User: What is the target, and where is the site?

Reply: It is a bacterial acyl carrier protein. The site is mostly helical, mixing acidic and hydrophobic side chains, with lysines at one edge. All structures and effects here come from computation, not experiment.

User: The target sequence is: MEKQFYEILENILETKVDENTNLSMENCKNWTSLAHIDIIMSLEEEFEIKFNKEDLSLLKSQSALLEKIQTLKAEK

The starting antibody Fv, numbered sequentially along each chain, is: VH: EVQLQQSGAELVRAGSSVKMSCKASGYTFTKYYMNWVKQRPGQGLEWIGYIKPRDGKTKYNEKFKGKTTLTVDKSSSTAYMQLRSLTSEDSAVYFCARPLRPLSHHALAYWGQGTTLTVSS VL: DIQMTQTTSSLSASLGDRVTISCRASQDVRLGLNWYQQKPDGTVSLLIYYISNLLSGVPSRFSGSGSGTDYSLTISNLEQEDIATYFCQQVKYLPRTFGGGTKLEIK

Predicted complex (target, then binder):
């Protein structure tokens, strides 16, 4: 699960992403609004989850996204 | 410049199979998914599925599962679609299309010219 | 499957008109909504992706909007070259589905 999460972000952001990076829209130049949409949709498809509308504006970091995915997977 | 060149029109008998091609140029073939789309005369577009050229992984619209097989030849940068057990319902124009980004869900930015398939009884 | 409905199958307008083409999804497709143009010769082109993002090279008279289940493509100053059929597409859910198309003609 975490491996696929990091790979998706690496592909979209075109930079190294692992458990030691703390990337967010605030500190990662490539994490633009369009990249964010790509990230959200790719994660929804890969993990078969659905983020709500508020999640698009609230989940703007690597850690926030991973935590939310884990929560949503536990609810299934 | 990205180009998708599709094979020529096909006229085939019902019950047979056909395999059409889509040759890609102007980009790294293995980086992007290849999608296929069906359009029957006077009708809209139906998404058939995609193939990831790097490892051959496919995703099909359930409607076309069993009818279609998507493959690639990485050495020639060519994607293929085979249709089997042809009926008149398979008569259509078939397009290959590449997404804008190397993401499966992204918009299809580049389209081939289409291959017309006519199935005769 | 998500149904994408373009209730207007054919639309006639005059050169210079502002034209709006509608697309309705059977459920919320969020940002996963694209627009395509198919010219009379069969050529298909991407116009807009993720609701409102104009593909590079597409004239600025094209714009997209919408949310939830209701989406629109607008042409602000209709030109002869805009004679085509326009399709919406959702990519939020599998299978990806297209609307039935709206054929645009010049009066």
């Amino acid at each position: 699960m975490e491996k696929q999460f990091y790979e998706i972000l690496e592909n979209i952001l075109e930079t190294k992403v692992d458990e030691n990076t703390n990337l967010s829209m605030e500190n990662c130049k490539n994490w633009t609004s369009l990249a964010h949409i790509d990230i959200i949709m790719s994660l929804e498809e890969e993990f078969e989850i659905k983020f709500n509308k508020e999640d698009l504006s609230l989940l703007k970091s690597q850690s926030a996204l991973l935590e939310k995915i884990q929560t949503l997977k536990a609810e299934k | 410049e990205v180009q998708l060149q599709q094979s020529g029109a096909e006229l085939v008998r019902a019950g047979s199979s056909v395999k059409m091609s889509c040759k890609a140029s102007g980009y790294t073939f293995t980086k992007y998914y290849m999608n296929w789309v069906k359009q029957r005369p006077g009708q809209g577009l139906e998404w058939i599925g995609y193939i990831k050229p790097r490892d051959g992984k496919t995703k099909y619209n359930e409607k076309f599962k069993g009818k279609t097989t998507l493959t690639v030849d990485k050495s020639s940068s060519t994607a293929y679609m085979q249709l089997r057990s042809l009926t008149s319902e398979d008569s259509a124009v078939y397009f290959c299309a590449r997404p804008l980004r190397p993401l499966s869900h992204h918009a299809l930015a580049y389209w081939g010219q289409g291959t017309t398939l006519t199935v005769s009884s | 499957d998500i149904q994408m409905t373009q209730t207007t199958s054919s639309l006639s307008a005059s050169l210079g008109d502002r034209v709006t083409i509608s697309c309705r999804a059977s459920q919320d497709v969020r940002l996963g909504l694209n627009w395509y143009q198919q010219k009379p010769d069969g050529t298909v082109s991407l116009l807009i992706y993720y609701i409102s993002n104009l593909l590079s090279g597409v004239p600025s008279r094209f714009s997209g909007s919408g949310s939830g289940t209701d989406y629109s493509l607008t042409i602000s100053n209709l030109e002869q070259e805009d004679i085509a059929t326009y399709f919406c597409q959702q990519v939020k859910y599998l299978p990806r589905t297209f609307g039935g198309g709206t054929k645009l003609e010049i009066k």

Are light-chain Y to I at position 50, K to L at 92 and Y to R at 93 tolerated together?

Reply: No, predicted affinity is lost. Light-chain Y50 lies against target L34, I37, D38 and M41 and hydrogen-bonds to D38; isoleucine keeps only the D38 packing. L92 gives up a salt bridge to target E44, and R93 trades a hydrogen bond to target K50 for likely repulsion. The pose shifts, and the starting design remains the incumbent.

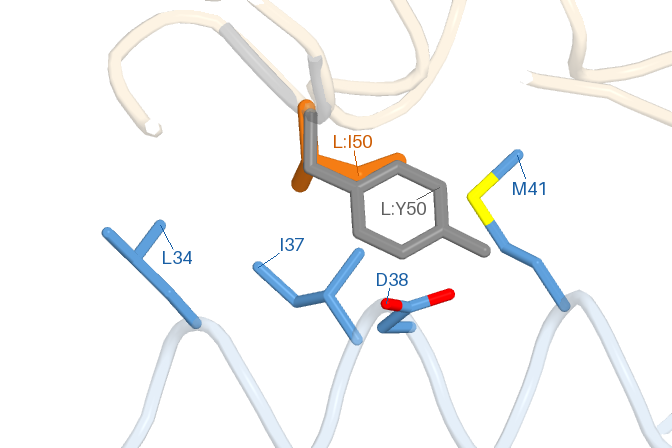
Light-chain Y to I at position 50 by target L34, I37, D38 and M41, with the old binder overlaid on the new pose: old side chain gray, new orange, target blue. Here and below, any dashes link polar atoms that lie close in one sampled model; a bond that most other predictions lack is treated as absent in the text.

User: Would heavy-chain H to W at position 106 outcompete the incumbent?

Reply: No, it is predicted to lose. Histidine in this CDR-H3 position hydrogen-bonds to target D38. Tryptophan instead covers D38, M41 and S42 and bonds to E45, but heavy-chain L103, S104 and H105 each lose a contact, suggesting its bulk displaces the loop.

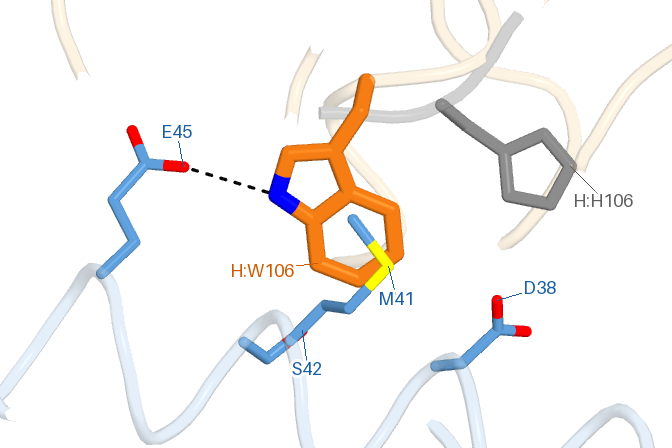
Heavy-chain H to W at position 106, with target D38, M41, S42 and E45.

User: How is binding affected by heavy-chain H to A at position 105, with light-chain R to L at 30 and Y to R at 50?

Reply: Negatively, in the prediction. A105 loses histidine's packing on target M41 and S42, while either residue at 30 only grazes target L56. R50 forms a salt bridge with target D38 but leaves M41, and the pose shifts. No single replacement can be blamed.

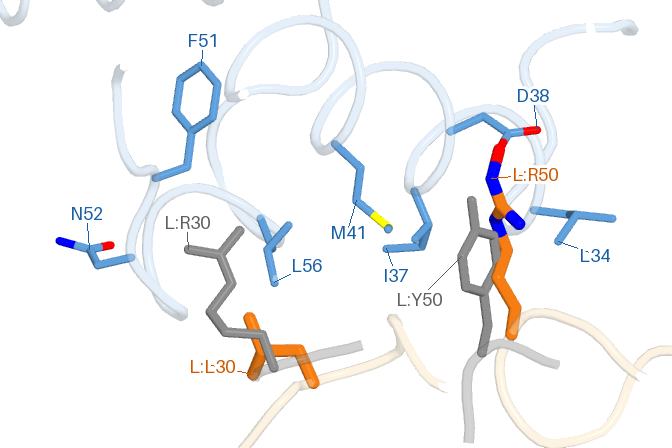
Light-chain Y to R at position 50 and R to L at 30, with target L34, I37, D38 and L56.

User: Are heavy-chain H to F at position 106 and light-chain L to Y at 31 and K to Y at 92 tolerated?

Reply: Yes, predicted affinity even improves, making this candidate the incumbent. F106 exchanges the target D38 hydrogen bond for packing on M41 and S42. Y31 keeps target I37 and adds L56. Y92 replaces the salt bridge to target E44 with packing on E44 and K50 and hydrogen bonds to both, the latter through its backbone. The rings plausibly cover more surface, though the credit is shared.

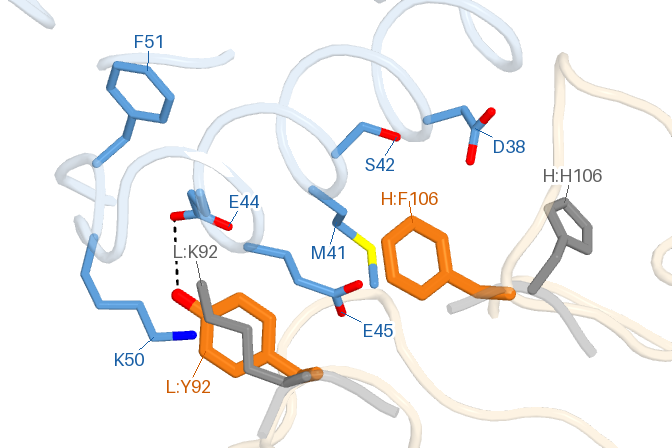
Light-chain K to Y at position 92 and heavy-chain H to F at 106, with target M41, S42, E44 and K50.

User: Would light-chain G to W at position 32 beat the incumbent?

Reply: No, it is predicted to lose badly. This CDR-L1 glycine just brushes target M41. With tryptophan no reliable pose emerges, perhaps for lack of room.

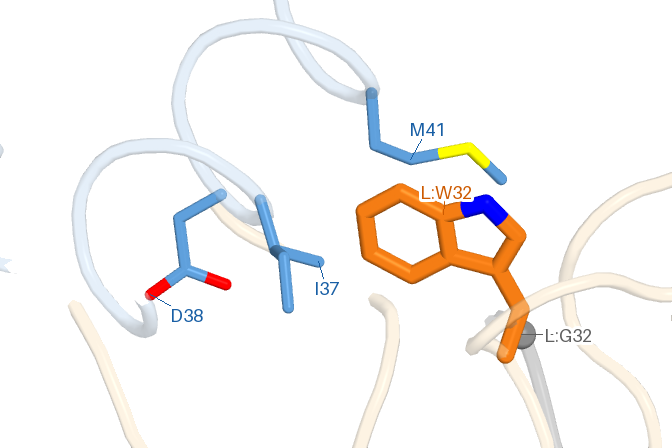
Light-chain G to W at position 32, with target I37, D38 and M41.

User: How do light-chain R to L at position 30 and Y to L at 49 affect binding?

Reply: The predicted effect is negative. Framework position 49 still touches target L34, and position 30 still meets K53. Leucine cannot make arginine's hydrogen bond to the target F51 backbone, however, which may explain the drop.

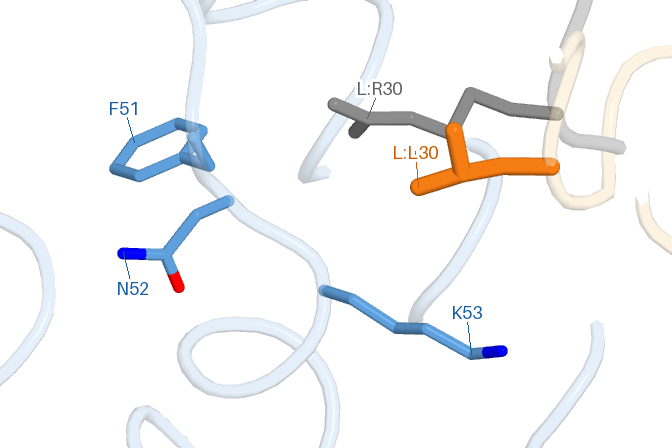
Light-chain R to L at position 30, with target F51, N52 and K53.

User: Is affinity retained with heavy-chain K to F at position 59 and S to D at 104, plus light-chain Y to F at 92?

Reply: No, predicted affinity falls sharply, with no dependable pose. K59 and S104 only skim target E45 and D38, respectively. Aspartate might repel D38, and F92 lacks the hydroxyl for bonding to target E44, but the causes cannot be separated.

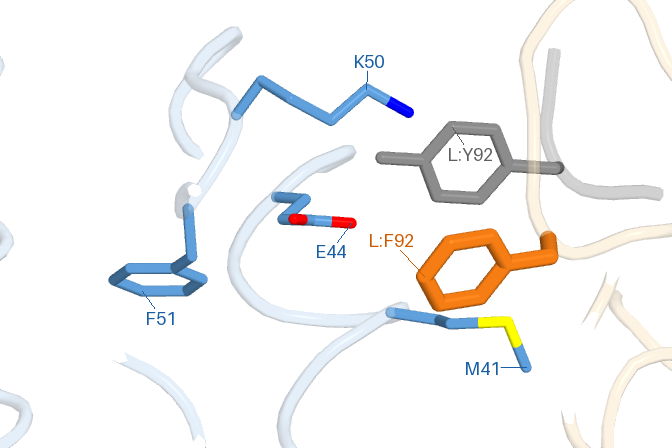
Light-chain Y to F at position 92, with target M41, E44 and K50.

User: Would heavy-chain L to H at position 103 with light-chain G to I at 32 outcompete the incumbent?

Reply: No, the model has it losing. H103 reaches target N11 where leucine has no stable contact, and I32 packs on target I37 and M41. Yet light-chain Y50 loses M41 and Y92 its backbone bond to target K50, again hinting at crowding around 32.

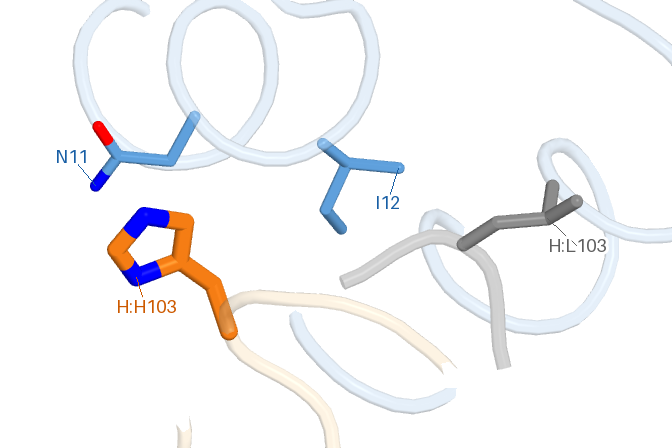
Heavy-chain L to H at position 103, old binder overlaid on the new pose, with target N11 and I12.

User: How is binding affected by heavy-chain S to T at position 104 and F to Q at 106, with light-chain Y to D at 92?

Reply: Hardly at all, as predicted, so the incumbent stays. T104 packs on target E45, while Q106 keeps M41, loses S42 and hydrogen-bonds to E45. D92 gains a salt bridge to target K50 but sits near the like-charged E44. Gains and losses may cancel.

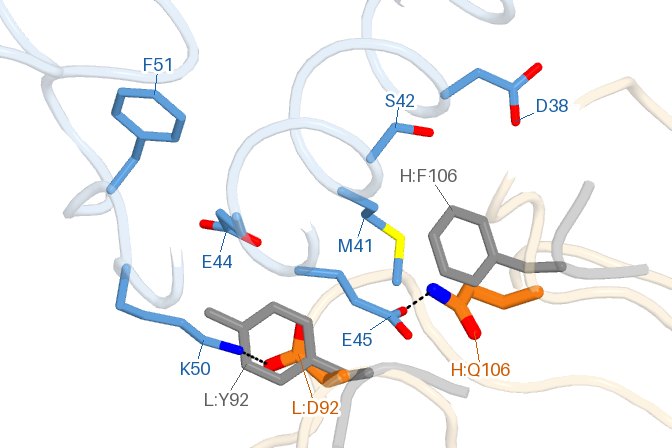
Light-chain Y to D at position 92 and heavy-chain F to Q at 106, with target M41, E44, E45 and K50.

User: Is light-chain Y to K at position 92 tolerated?

Reply: No, computed affinity drops. The restored lysine only grazes target M41 and E44, losing tyrosine's packing and hydrogen bonds. This lone reversal shows that Y92 itself contributes in the model.

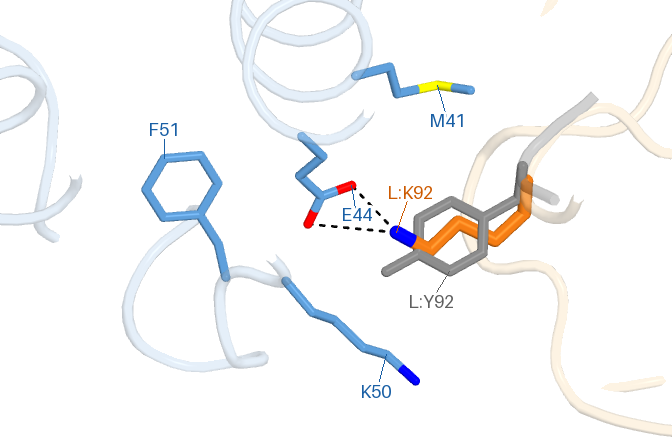
Light-chain Y to K at position 92, with target M41, E44 and K50.

User: Would heavy-chain S to V at position 104 outcompete the incumbent?

Reply: Yes, it is predicted to, and it takes over. Serine hardly meets target D38; valine packs on both I12 and D38, and the heavy-chain P102 backbone gains a hydrogen bond to target N11. This nonpolar fit apparently outweighs two lost CDR-H2 salt bridges.

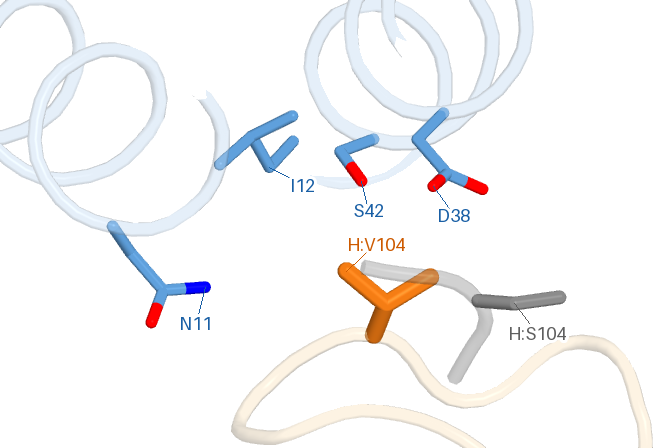
Heavy-chain S to V at position 104, old binder overlaid on the new pose, with target N11, I12 and D38.

User: How does heavy-chain R to S at position 54 affect binding?

Reply: Positively, by prediction, so it is kept. Neither residue at this CDR-H2 position holds a lasting target contact, so contacts leave the gain unexplained.

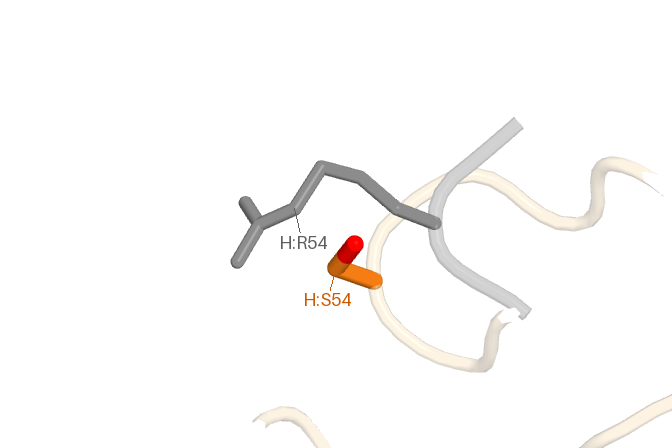
Heavy-chain R to S at position 54, with no target residue near enough to draw.

User: Are heavy-chain H to R at position 105 and A to V at 107 tolerated?

Reply: Yes, predicted affinity improves, and both join the incumbent. Histidine hydrogen-bonds to target E45; arginine packs against it and forms salt bridges with E45 and E46, although light-chain Y49 and Y50 lose target L34. Position 107 stays out of steady contact, so charge pairing is the likelier cause, though it is not tested alone.

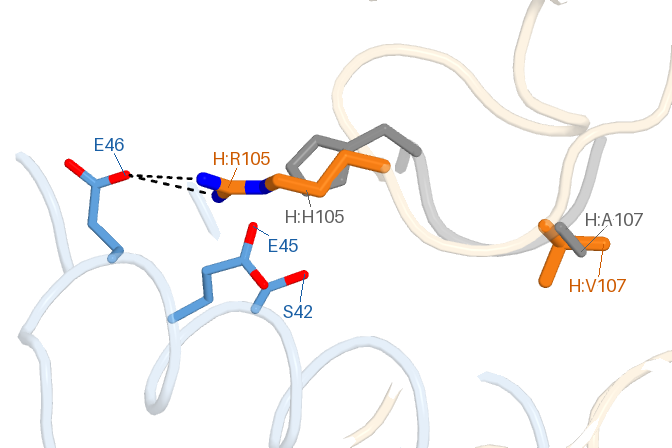
Heavy-chain H to R at position 105 and A to V at 107, with target S42, E45 and E46.

User: Would heavy-chain A to G at position 109 with light-chain L to H at 55 beat the incumbent?

Reply: No, they look evenly matched in the prediction, and the incumbent stands. Neither position engages the target before or after. Packing on target L34 returns, while heavy-chain R105 loses its E45 salt bridge.

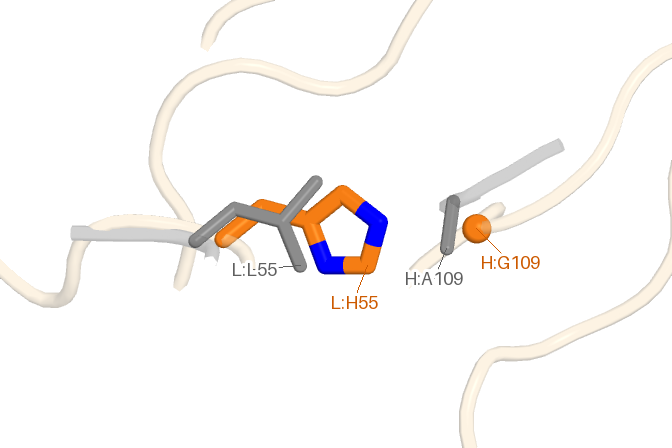
Heavy-chain A to G at position 109 and light-chain L to H at 55, with no target residue near enough to draw.

User: How is binding affected by heavy-chain K to R at position 57?

Reply: Predicted binding barely changes, so lysine stays. Arginine adds a salt bridge to target E46 that lysine lacks, perhaps worth little because heavy-chain R105 already pairs there.

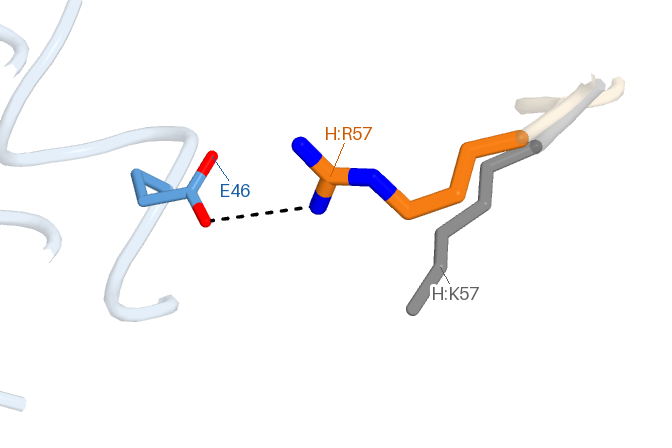
Heavy-chain K to R at position 57, with target E46.

User: Which design is best overall?

Reply: The incumbent, predicted to bind far better than the start. It carries heavy-chain S54, V104, R105, F106 and V107, and light-chain Y31 and Y92: VH: EVQLQQSGAELVRAGSSVKMSCKASGYTFTKYYMNWVKQRPGQGLEWIGYIKPSDGKTKYNEKFKGKTTLTVDKSSSTAYMQLRSLTSEDSAVYFCARPLRPLVRFVLAYWGQGTTLTVSS VL: DIQMTQTTSSLSASLGDRVTISCRASQDVRYGLNWYQQKPDGTVSLLIYYISNLLSGVPSRFSGSGSGTDYSLTISNLEQEDIATYFCQQVYYLPRTFGGGTKLEIK

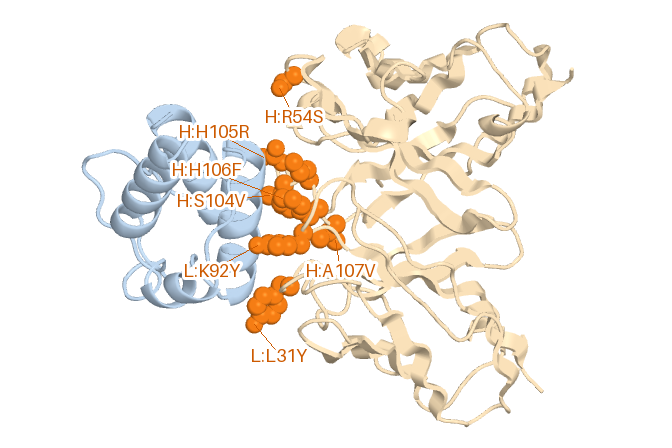
The final complex, target pale blue and binder pale orange, with changed side chains as orange spheres.

User: What does this target want from a binder?

Reply: The predictions favor positive charges facing its acidic helix: heavy-chain R101 at target D38, heavy-chain R105 at E45 and E46, and light-chain R96 at E45. Between them they favor nonpolar packing, with heavy-chain V104 on target I12 and F106 on M41 and S42. In the light chain, they favor tyrosines at 31 against target I37, at 50 against I37 and D38, and at 92 against E44 and K50, plus R30 bonding to the F51 backbone.

They disfavor bulk at light-chain 32, tryptophan at heavy-chain 106 and lysine at light-chain 92. Extra contacts alone promise little, especially when they displace existing ones.